Researcher: How does this 64-residue minibinder sit on its target, ribonuclease 3 from Nocardia farcinica?

Target: MTASKDDAGASDDHASLLEALGVDVRPDLLRLALTHRSYAYENGGLPTNERLEFLGDSVLGLSITERLYHEHPDKSEGELAKLRASVVNMHALAEVARGLGEGGLGAHLLLGKGEELTGGRDKPSILADGMESLLGAVHLQHGIDVARGVVLRLFADLLERGPRMGAGLDWKTSLQELTAERGLGVPSYEISSTGPDHDKEFTATTVIGGRAYGQGVGRSKKEAEQKAAGAAYQALTAES

Starting design: MSLEEMLSEFGLTPEDDPEVVDAARDYYDNNVRDSDDWNALFFFIIQRLTDAQFRRKERYIRRR

Backbone model:
Amino acid sequence: MTASKDDAGASDDHASLLEALGVDVRPDLLRLALTHRSYAYENGGLPTNERLEFLGDSVLGLSITERLYHEHPDKSEGELAKLRASVVNMHALAEVARGLGEGGLGAHLLLGKGEELTGGRDKPSILADGMESLLGAVHLQHGIDVARGVVLRLFADLLERGPRMGAGLDWKTSLQELTAERGLGVPSYEISSTGPDHDKEFTATTVIGGRAYGQGVGRSKKEAEQKAAGAAYQALTAES
Amino acid sequence: MSLEEMLSEFGLTPEDDPEVVDAARDYYDNNVRDSDDWNALFFFIIQRLTDAQFRRKERYIRRR
Repeated sequence: MTASKDDAGASDDHASLLEALGVDVRPDLLRLALTHRSYAYENGGLPTNERLEFLGDSVLGLSITERLYHEHPDKSEGELAKLRASVVNMHALAEVARGLGEGGLGAHLLLGKGEELTGGRDKPSILADGMESLLGAVHLQHGIDVARGVVLRLFADLLERGPRMGAGLDWKTSLQELTAERGLGVPSYEISSTGPDHDKEFTATTVIGGRAYGQGVGRSKKEAEQKAAGAAYQALTAES
Repeated sequence: MSLEEMLSEFGLTPEDDPEVVDAARDYYDNNVRDSDDWNALFFFIIQRLTDAQFRRKERYIRRR
């Protein structure tokens, strides 16, 4: 019986993973970072990535907290804590991990047979732990300044989206106010969709005065419209 | 993952947190099409929590 084609065992070529990290990690340390406890157990009790995960949690937390502190001087501690939770959580880490190189981090993990058969290469908890273990490894080899740089680069999209989601919970309203202030006309949204009924993707285009200003993609019309409104708002404010 | 599993990650129940649960369900029904869209739901729930609720739920959110 064969595991899924994408999960037919761990890759032993880590070039795309290291390229995505943007730094080198020596082979023995990288292997340790990729060694899930299920693999270690099945292979005589090898060292696991758990201690690297422990270290990496602090590297990630410090890097993100420091960035949020400096970028948002007007936010309270409570607001910063919520924003940090939105960026540093199991699902966010798994998203970043899935974007690491060809096939994502999951393709490189050393997993036990049982864990692999239950889809362990795509489990958010395993991916999140692996992401942290990699950051721990980067820190051990290169120090905190390099590791912080890696964190901030890999989490850049989440850091951008987090504040915008919080501040712009109603981008459509914000855009309507801006266009009224500037006399540009009332925003409207043109919607299209692709994909089968059970997996639709919606694209919204913001139109102001007959001209397209922003586009957004989402799993619903409402989400796509809010993103399109946000993109238009950004375009209008960035050019001024 | 399911809506119920996500709510459990926050330690949310309809009995204790009816307003947040109702909002999360509404967001889920209108914005989440498959399991890969969970980060957006997670962001939504965090933003709907009061400061007091967030502090009580923080241990579930971190889990480690």

Modeller: It has no reliable placement on the target. The structures and binding changes discussed here are all computed predictions, not laboratory measurements. Each variant is compared with the working design, the best so far, which is initially this sequence.

Researcher: What does M1E do, at the binder's N-terminus?

Modeller: M1 has no dependable target partner. Predicted binding stays just as poor, and the glutamate leaves the placement uncertain, so it is not kept.

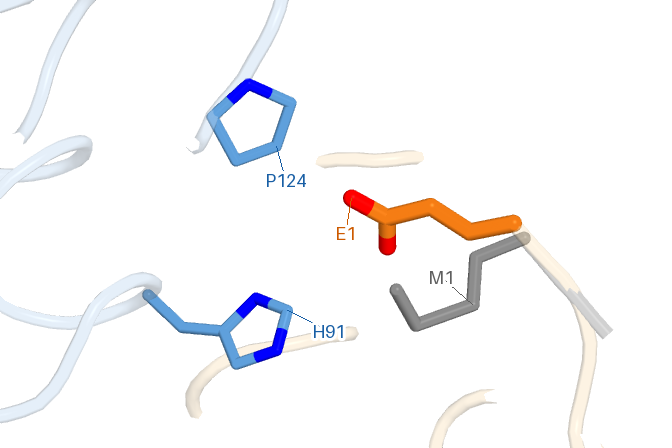
M1E, with the old side chain gray, the new one orange, and target residues H91 and P124 blue. These views use one predicted model apiece and draw its polar contacts as dashes; the discussion ignores those that don't recur across predictions.

Researcher: And E9F+D51Q+R55Q, in the binder's first and fourth helices?

Modeller: None of these charged residues has a trustworthy contact. The calculation rates the variant as poorly as the start. It still finds no settled position, and the mutations are dropped.

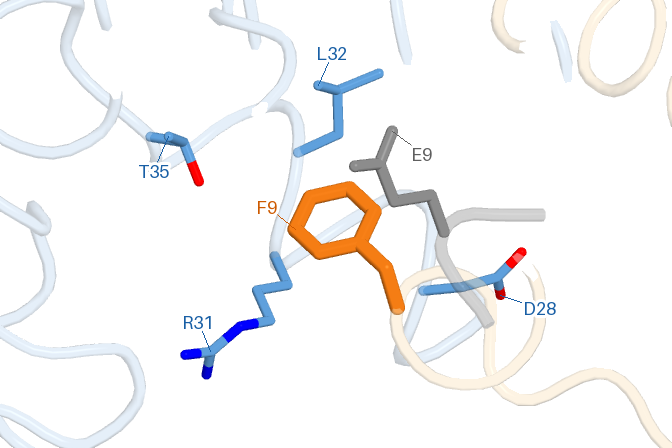
E9F with target D28, R31, L32 and T35, the old binder overlaid on the new pose.

Researcher: What about D37E+I46E+R55K?

Modeller: These lie in a loop, the third helix and the fourth helix, all without defined partners. The predicted effect is neutral. With no reliable interface to interpret, the starting sequence stays.

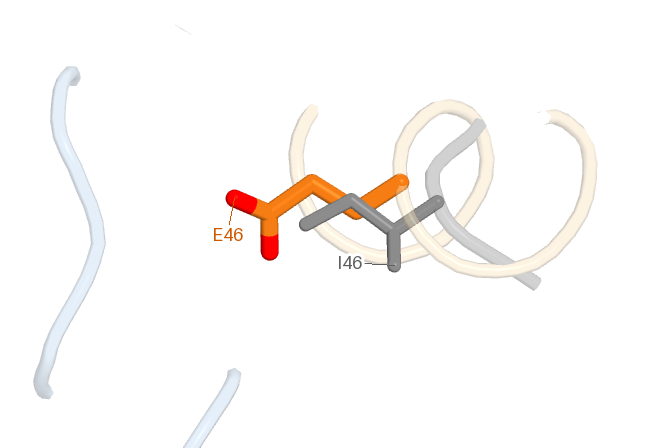
I46E, the old binder overlaid on the new pose, with no target residue near enough to draw.

Researcher: How does I46L fare by itself?

Modeller: It moves a side-chain branch at a position with no established contact. Predicted affinity is about the same, the placement remains unresolved, and leucine is not adopted.

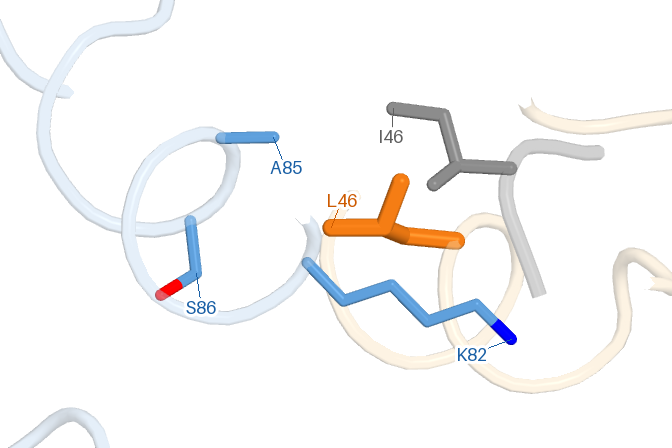
I46L with target K82, A85 and S86.

Researcher: What happens with S2T+F43Y?

Modeller: Neither S2, in the opening loop, nor F43, in the third helix, has a clear partner. The variant is predicted to bind as poorly as before. The added methyl and hydroxyl do not settle the binder, and neither is kept.

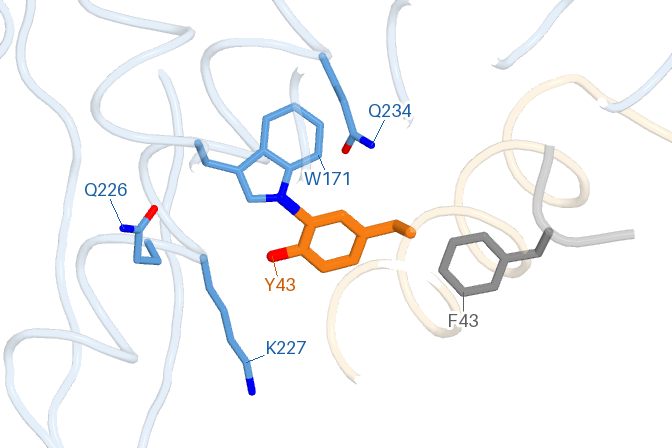
F43Y with target W171, Q226, K227 and Q234, the old binder overlaid on the new pose.

Researcher: And F43Y+Q47F+K57Y?

Modeller: F43 and Q47 are a turn apart on the third helix and K57 is on the fourth, all lacking dependable contacts. Predicted affinity rises sharply, and this becomes the working design.

Binder Y43 hydrogen-bonds to the backbone of target S86 and rests against S86 and M165. Binder F47 lies on target K82 and L83, while Y57 only grazes target A85 and N89. A ring at 47 plausibly suits the leucine and the lysine's hydrocarbon stem, but the credit cannot be assigned to one mutation.

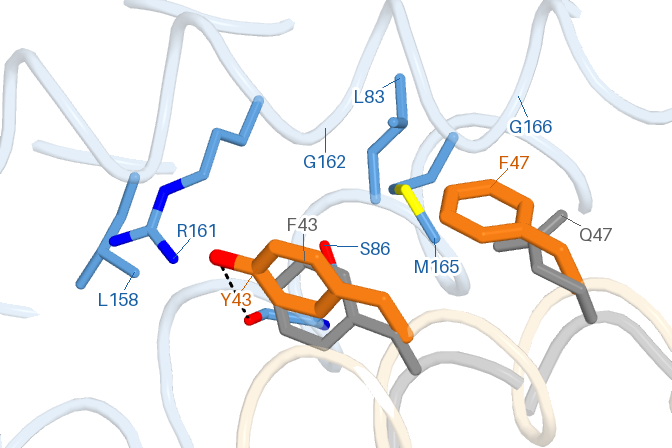
F43Y+Q47F with target residues including L83, S86, M165 and G166.

Researcher: What does F47H do to that design?

Modeller: It replaces the phenyl ring lying on target K82 and L83. Predicted binding hardly changes, so F47 stays. Histidine meets target K82 and L169, and binder Y43 picks up target L83. A smaller, more polar ring seems able to do a similar job.

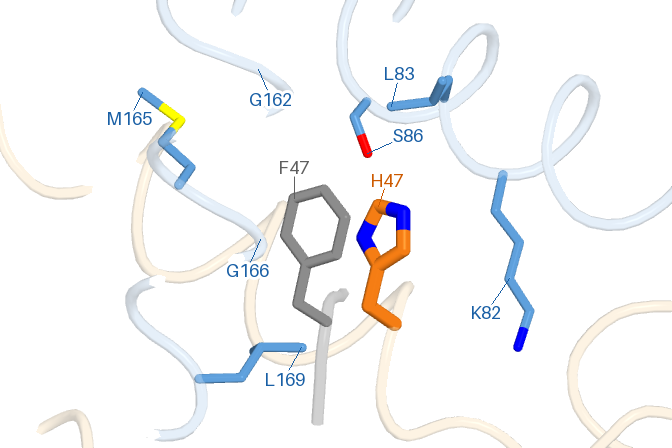
F47H with target residues including K82, L83 and L169.

Researcher: How about D26I+N39K?

Modeller: D26, in the second helix, has no consistent contact, and N39, in the third, hydrogen-bonds to target E95. The calculation is essentially indifferent, and the pair is not kept.

The binder shifts. Its K39 forms a salt bridge with target E95 and leans on H91, while I26 meets target W171, Y233 and Q234. Binder D22 and A23 also gain contacts, but M1 and E9 lose target H91. The gains and losses may cancel.

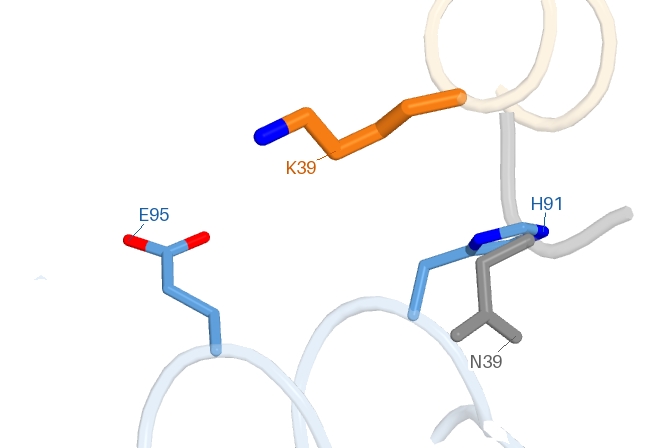
N39K with target H91 and E95, the old binder overlaid on the new pose.

Researcher: And M6L, in the first helix?

Modeller: M6 only brushes target H91. Predicted affinity holds roughly level, so methionine remains. Leucine brushes the same histidine, which suggests either hydrophobic side chain will do. New contacts elsewhere, including binder R48 hydrogen-bonding to the backbone of target L169, bring no evident benefit.

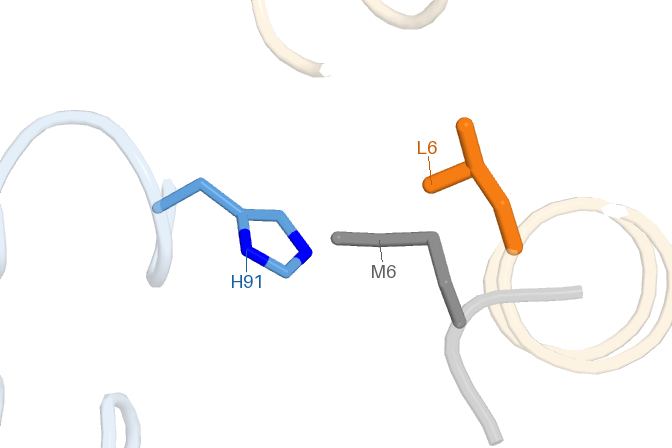
M6L with target H91.

Researcher: What comes of Y27F+I46L?

Modeller: Y27, in the second helix, makes no lasting target contact, and I46 sits against target A85. The variant is predicted to bind better, and both mutations are carried forward.

L46 covers target A85 and S86, and binder F47 also reaches S86, though it leaves L83. Binder M1 loses target H91, and N39 loses its bond to target E95. Leucine's shape may fit this helix surface better now that the binder has a defined position. F27 still has no steady partner, but it could contribute indirectly.

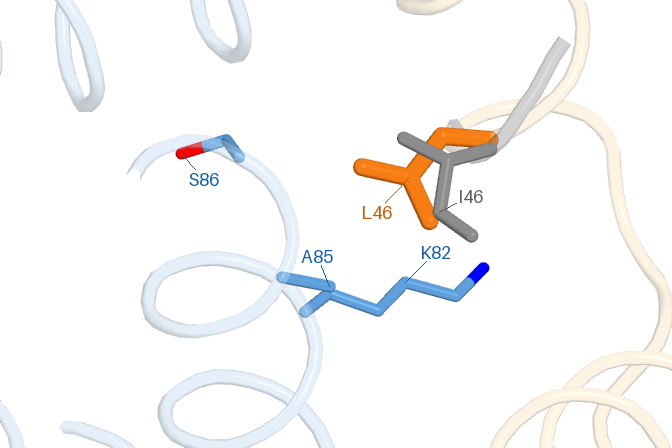
I46L with target K82, A85 and S86.

Researcher: What about E9D+F47L?

Modeller: E9 hydrogen-bonds to target H91, and F47 now contacts target K82, S86, G166 and L169. Predicted binding is weaker, so the working design stands.

D9 only skims target M90 and H91, and L47 only skims target M165, G168 and L169. Binder R48 gains a salt bridge to target E223 but comes near the like-charged K227. The shorter acid's lost reach, the missing ring, or both could be responsible.

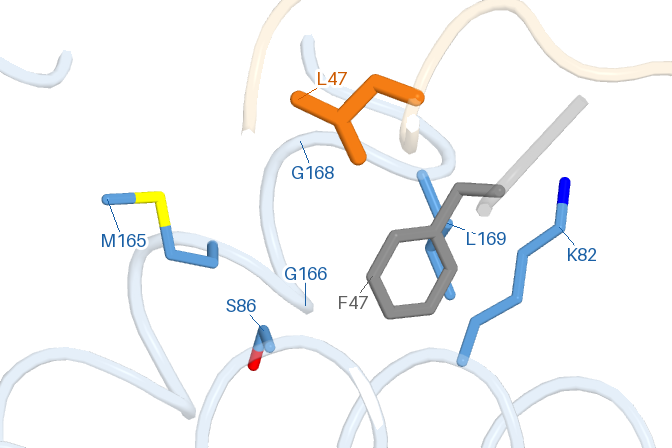
F47L with target residues including K82, S86, M165 and L169.

Researcher: How does Y43D turn out?

Modeller: Y43 hydrogen-bonds to the backbone of target S86 and lies against S86 and M165. The predicted effect is slightly positive, and D43 joins the working design.

Aspartate hardly reaches either residue. However, binder N39 regains its bond to target E95, and both N39 and M1 settle against target H91, while binder E58 loses a salt bridge to target R84. A small polar residue may let its neighbours seat better, though the gain is too modest to read much into.

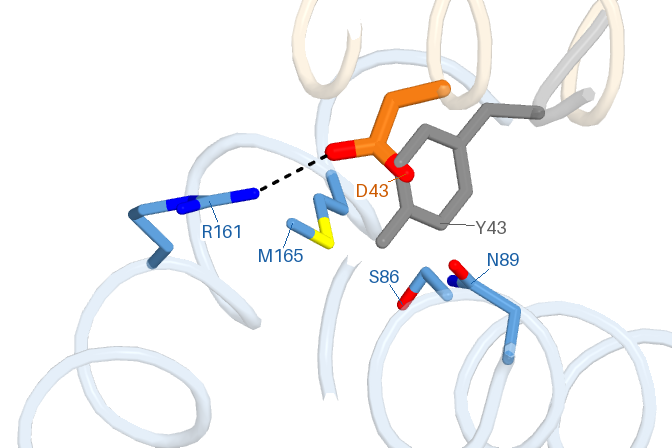
Y43D with target S86, N89, R161 and M165.

Researcher: And F42L+D43I, side by side on the third helix?

Modeller: F42 rests on target N89 and H91, and D43 lightly touches target S86 and M165. The pair is disfavored by the calculation and is dropped.

I43 contacts target S86, R161, G162 and M165, and binder D37 forms a salt bridge with R161. But L42 keeps only target N89, binder M6 and N39 lose target H91, and the bond to target E95 goes. Loosening that patch probably outweighs the additions, though either mutation could cause it.

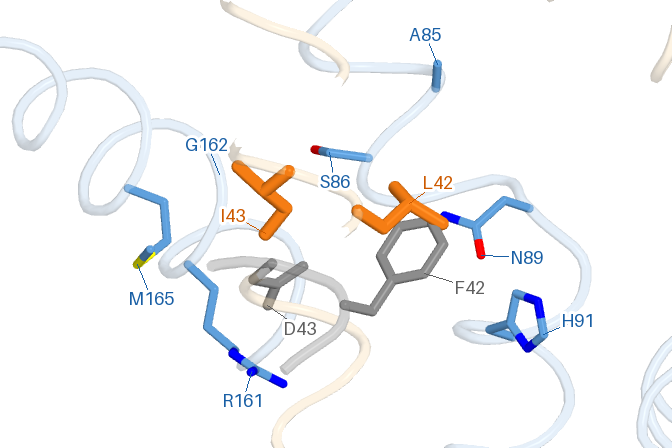
F42L+D43I with target residues including S86, N89, H91, R161 and M165.

Researcher: What does L46D+E58I do?

Modeller: L46 covers target A85 and S86, while E58, on the fourth helix, just reaches target A81 and R84. Predicted affinity falls steeply, and neither mutation is kept. The binder no longer has a reliable placement. Burying a charge against alanine is a likely cost, but E58I may share the blame.

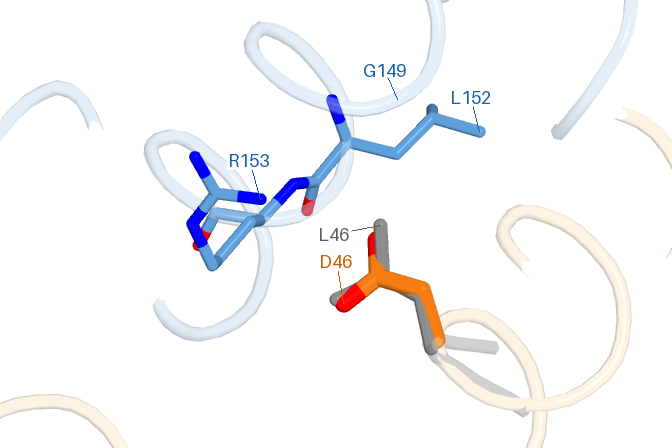
L46D with target G149, L152 and R153, the old binder overlaid on the new pose.

Researcher: And L46S alone?

Modeller: It replaces the same leucine on target A85 and S86. The variant is predicted to bind far worse, so L46 stays. The placement again becomes uncertain, this time from one uncharged substitution. Serine is probably too small and polar to supply the leucine's hydrophobic packing.

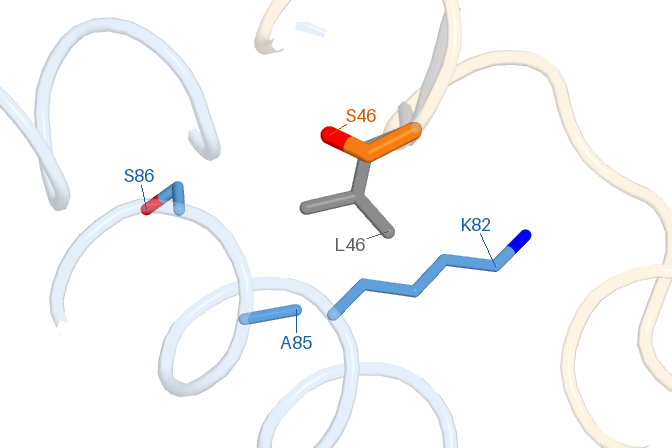
L46S with target K82, A85 and S86.

Researcher: What happens with D43F?

Modeller: D43 has only glancing contact with target S86 and M165. The predicted effect is negative, and aspartate is retained.

F43 presses on target S86, M165 and L169. Binder F27 and F44 also reach L169, and R48 pairs with target D170. Meanwhile binder F47 loses L169, and E9 no longer lies against target H91. The ring may disturb more useful packing nearby, although the contacts alone do not clearly explain the decline.

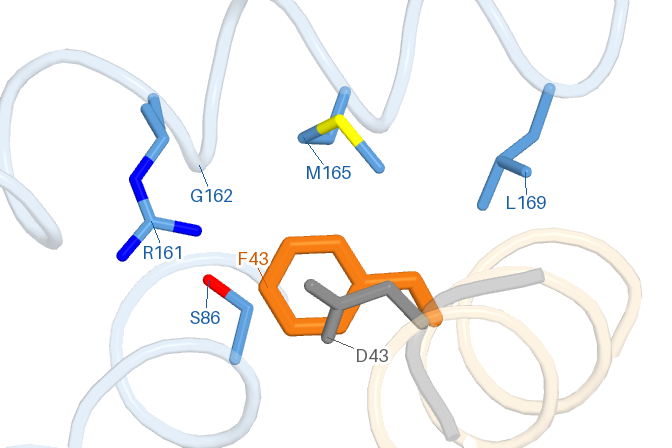
D43F with target S86, R161, G162, M165 and L169.

Researcher: How about L46Q?

Modeller: Glutamine takes the place of the leucine covering target A85 and S86. Predicted binding is much weaker, and the mutation is rejected.

Q46 hydrogen-bonds to the backbone of target K82 and contacts K82 and A85. Binder D43 gains a hydrogen bond to target S86 and R55 a salt bridge to target E77, while F47 loses target L83. Since glutamine is close to leucine in size, the site appears to need nonpolar character, which the added polar bonds do not replace.

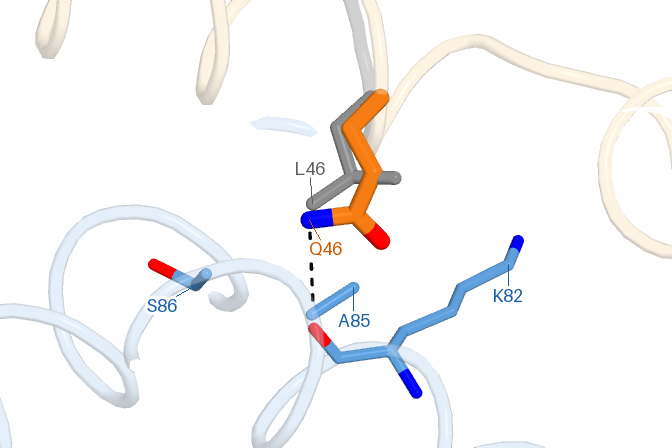
L46Q with target K82, A85 and S86.

Researcher: Which design comes out best overall?

Modeller: The one carrying Y27F+F43D+I46L+Q47F+K57Y relative to the start. It is predicted to bind far better than the starting design, with moderate confidence in the modelled interface.

Final design: MSLEEMLSEFGLTPEDDPEVVDAARDFYDNNVRDSDDWNALFDFILFRLTDAQFRRYERYIRRR

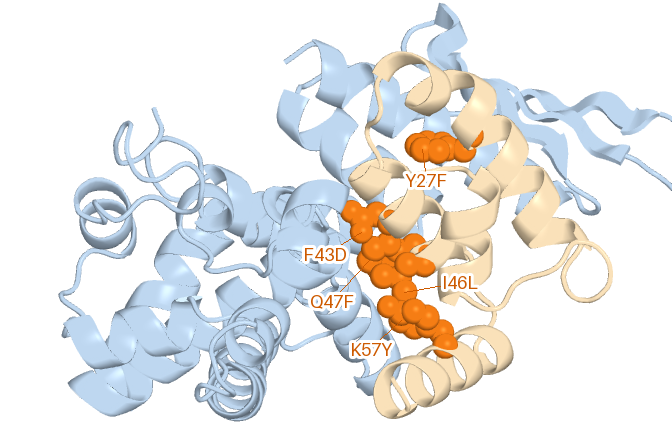
The final complex, with the target pale blue, the binder pale orange, and side chains that differ from the start as orange spheres.

Researcher: So what does this target want from a binder?

Modeller: The predictions favor nonpolar packing along the target helix from A81 to S86. Binder position 46 gives the clearest evidence: leucine suits target A85 and S86, while serine and glutamine are strongly disfavored, as is a variant containing aspartate. At 47, a ring seems preferred, with phenylalanine spanning target K82, L83, S86, M165 and L169, and histidine doing about as well in an earlier background. Binder F54 covers target A81, K82 and A85, and the backbone of binder L49 hydrogen-bonds to K82, though neither position is varied.

The other patch centres on target H91, surrounded by binder M1, M6, E9, N39 and F42. The calculation favors keeping glutamate at 9 and phenylalanine at 42, although that evidence comes from paired mutations. At 39, a polar side chain able to reach target E95 appears suitable.

At binder position 43, aspartate is slightly preferred to tyrosine and plainly to phenylalanine. The predictions thus argue against hydrophobic bulk at 43, polar residues at 46, and assuming that extra contacts or salt bridges will make up for disturbed packing.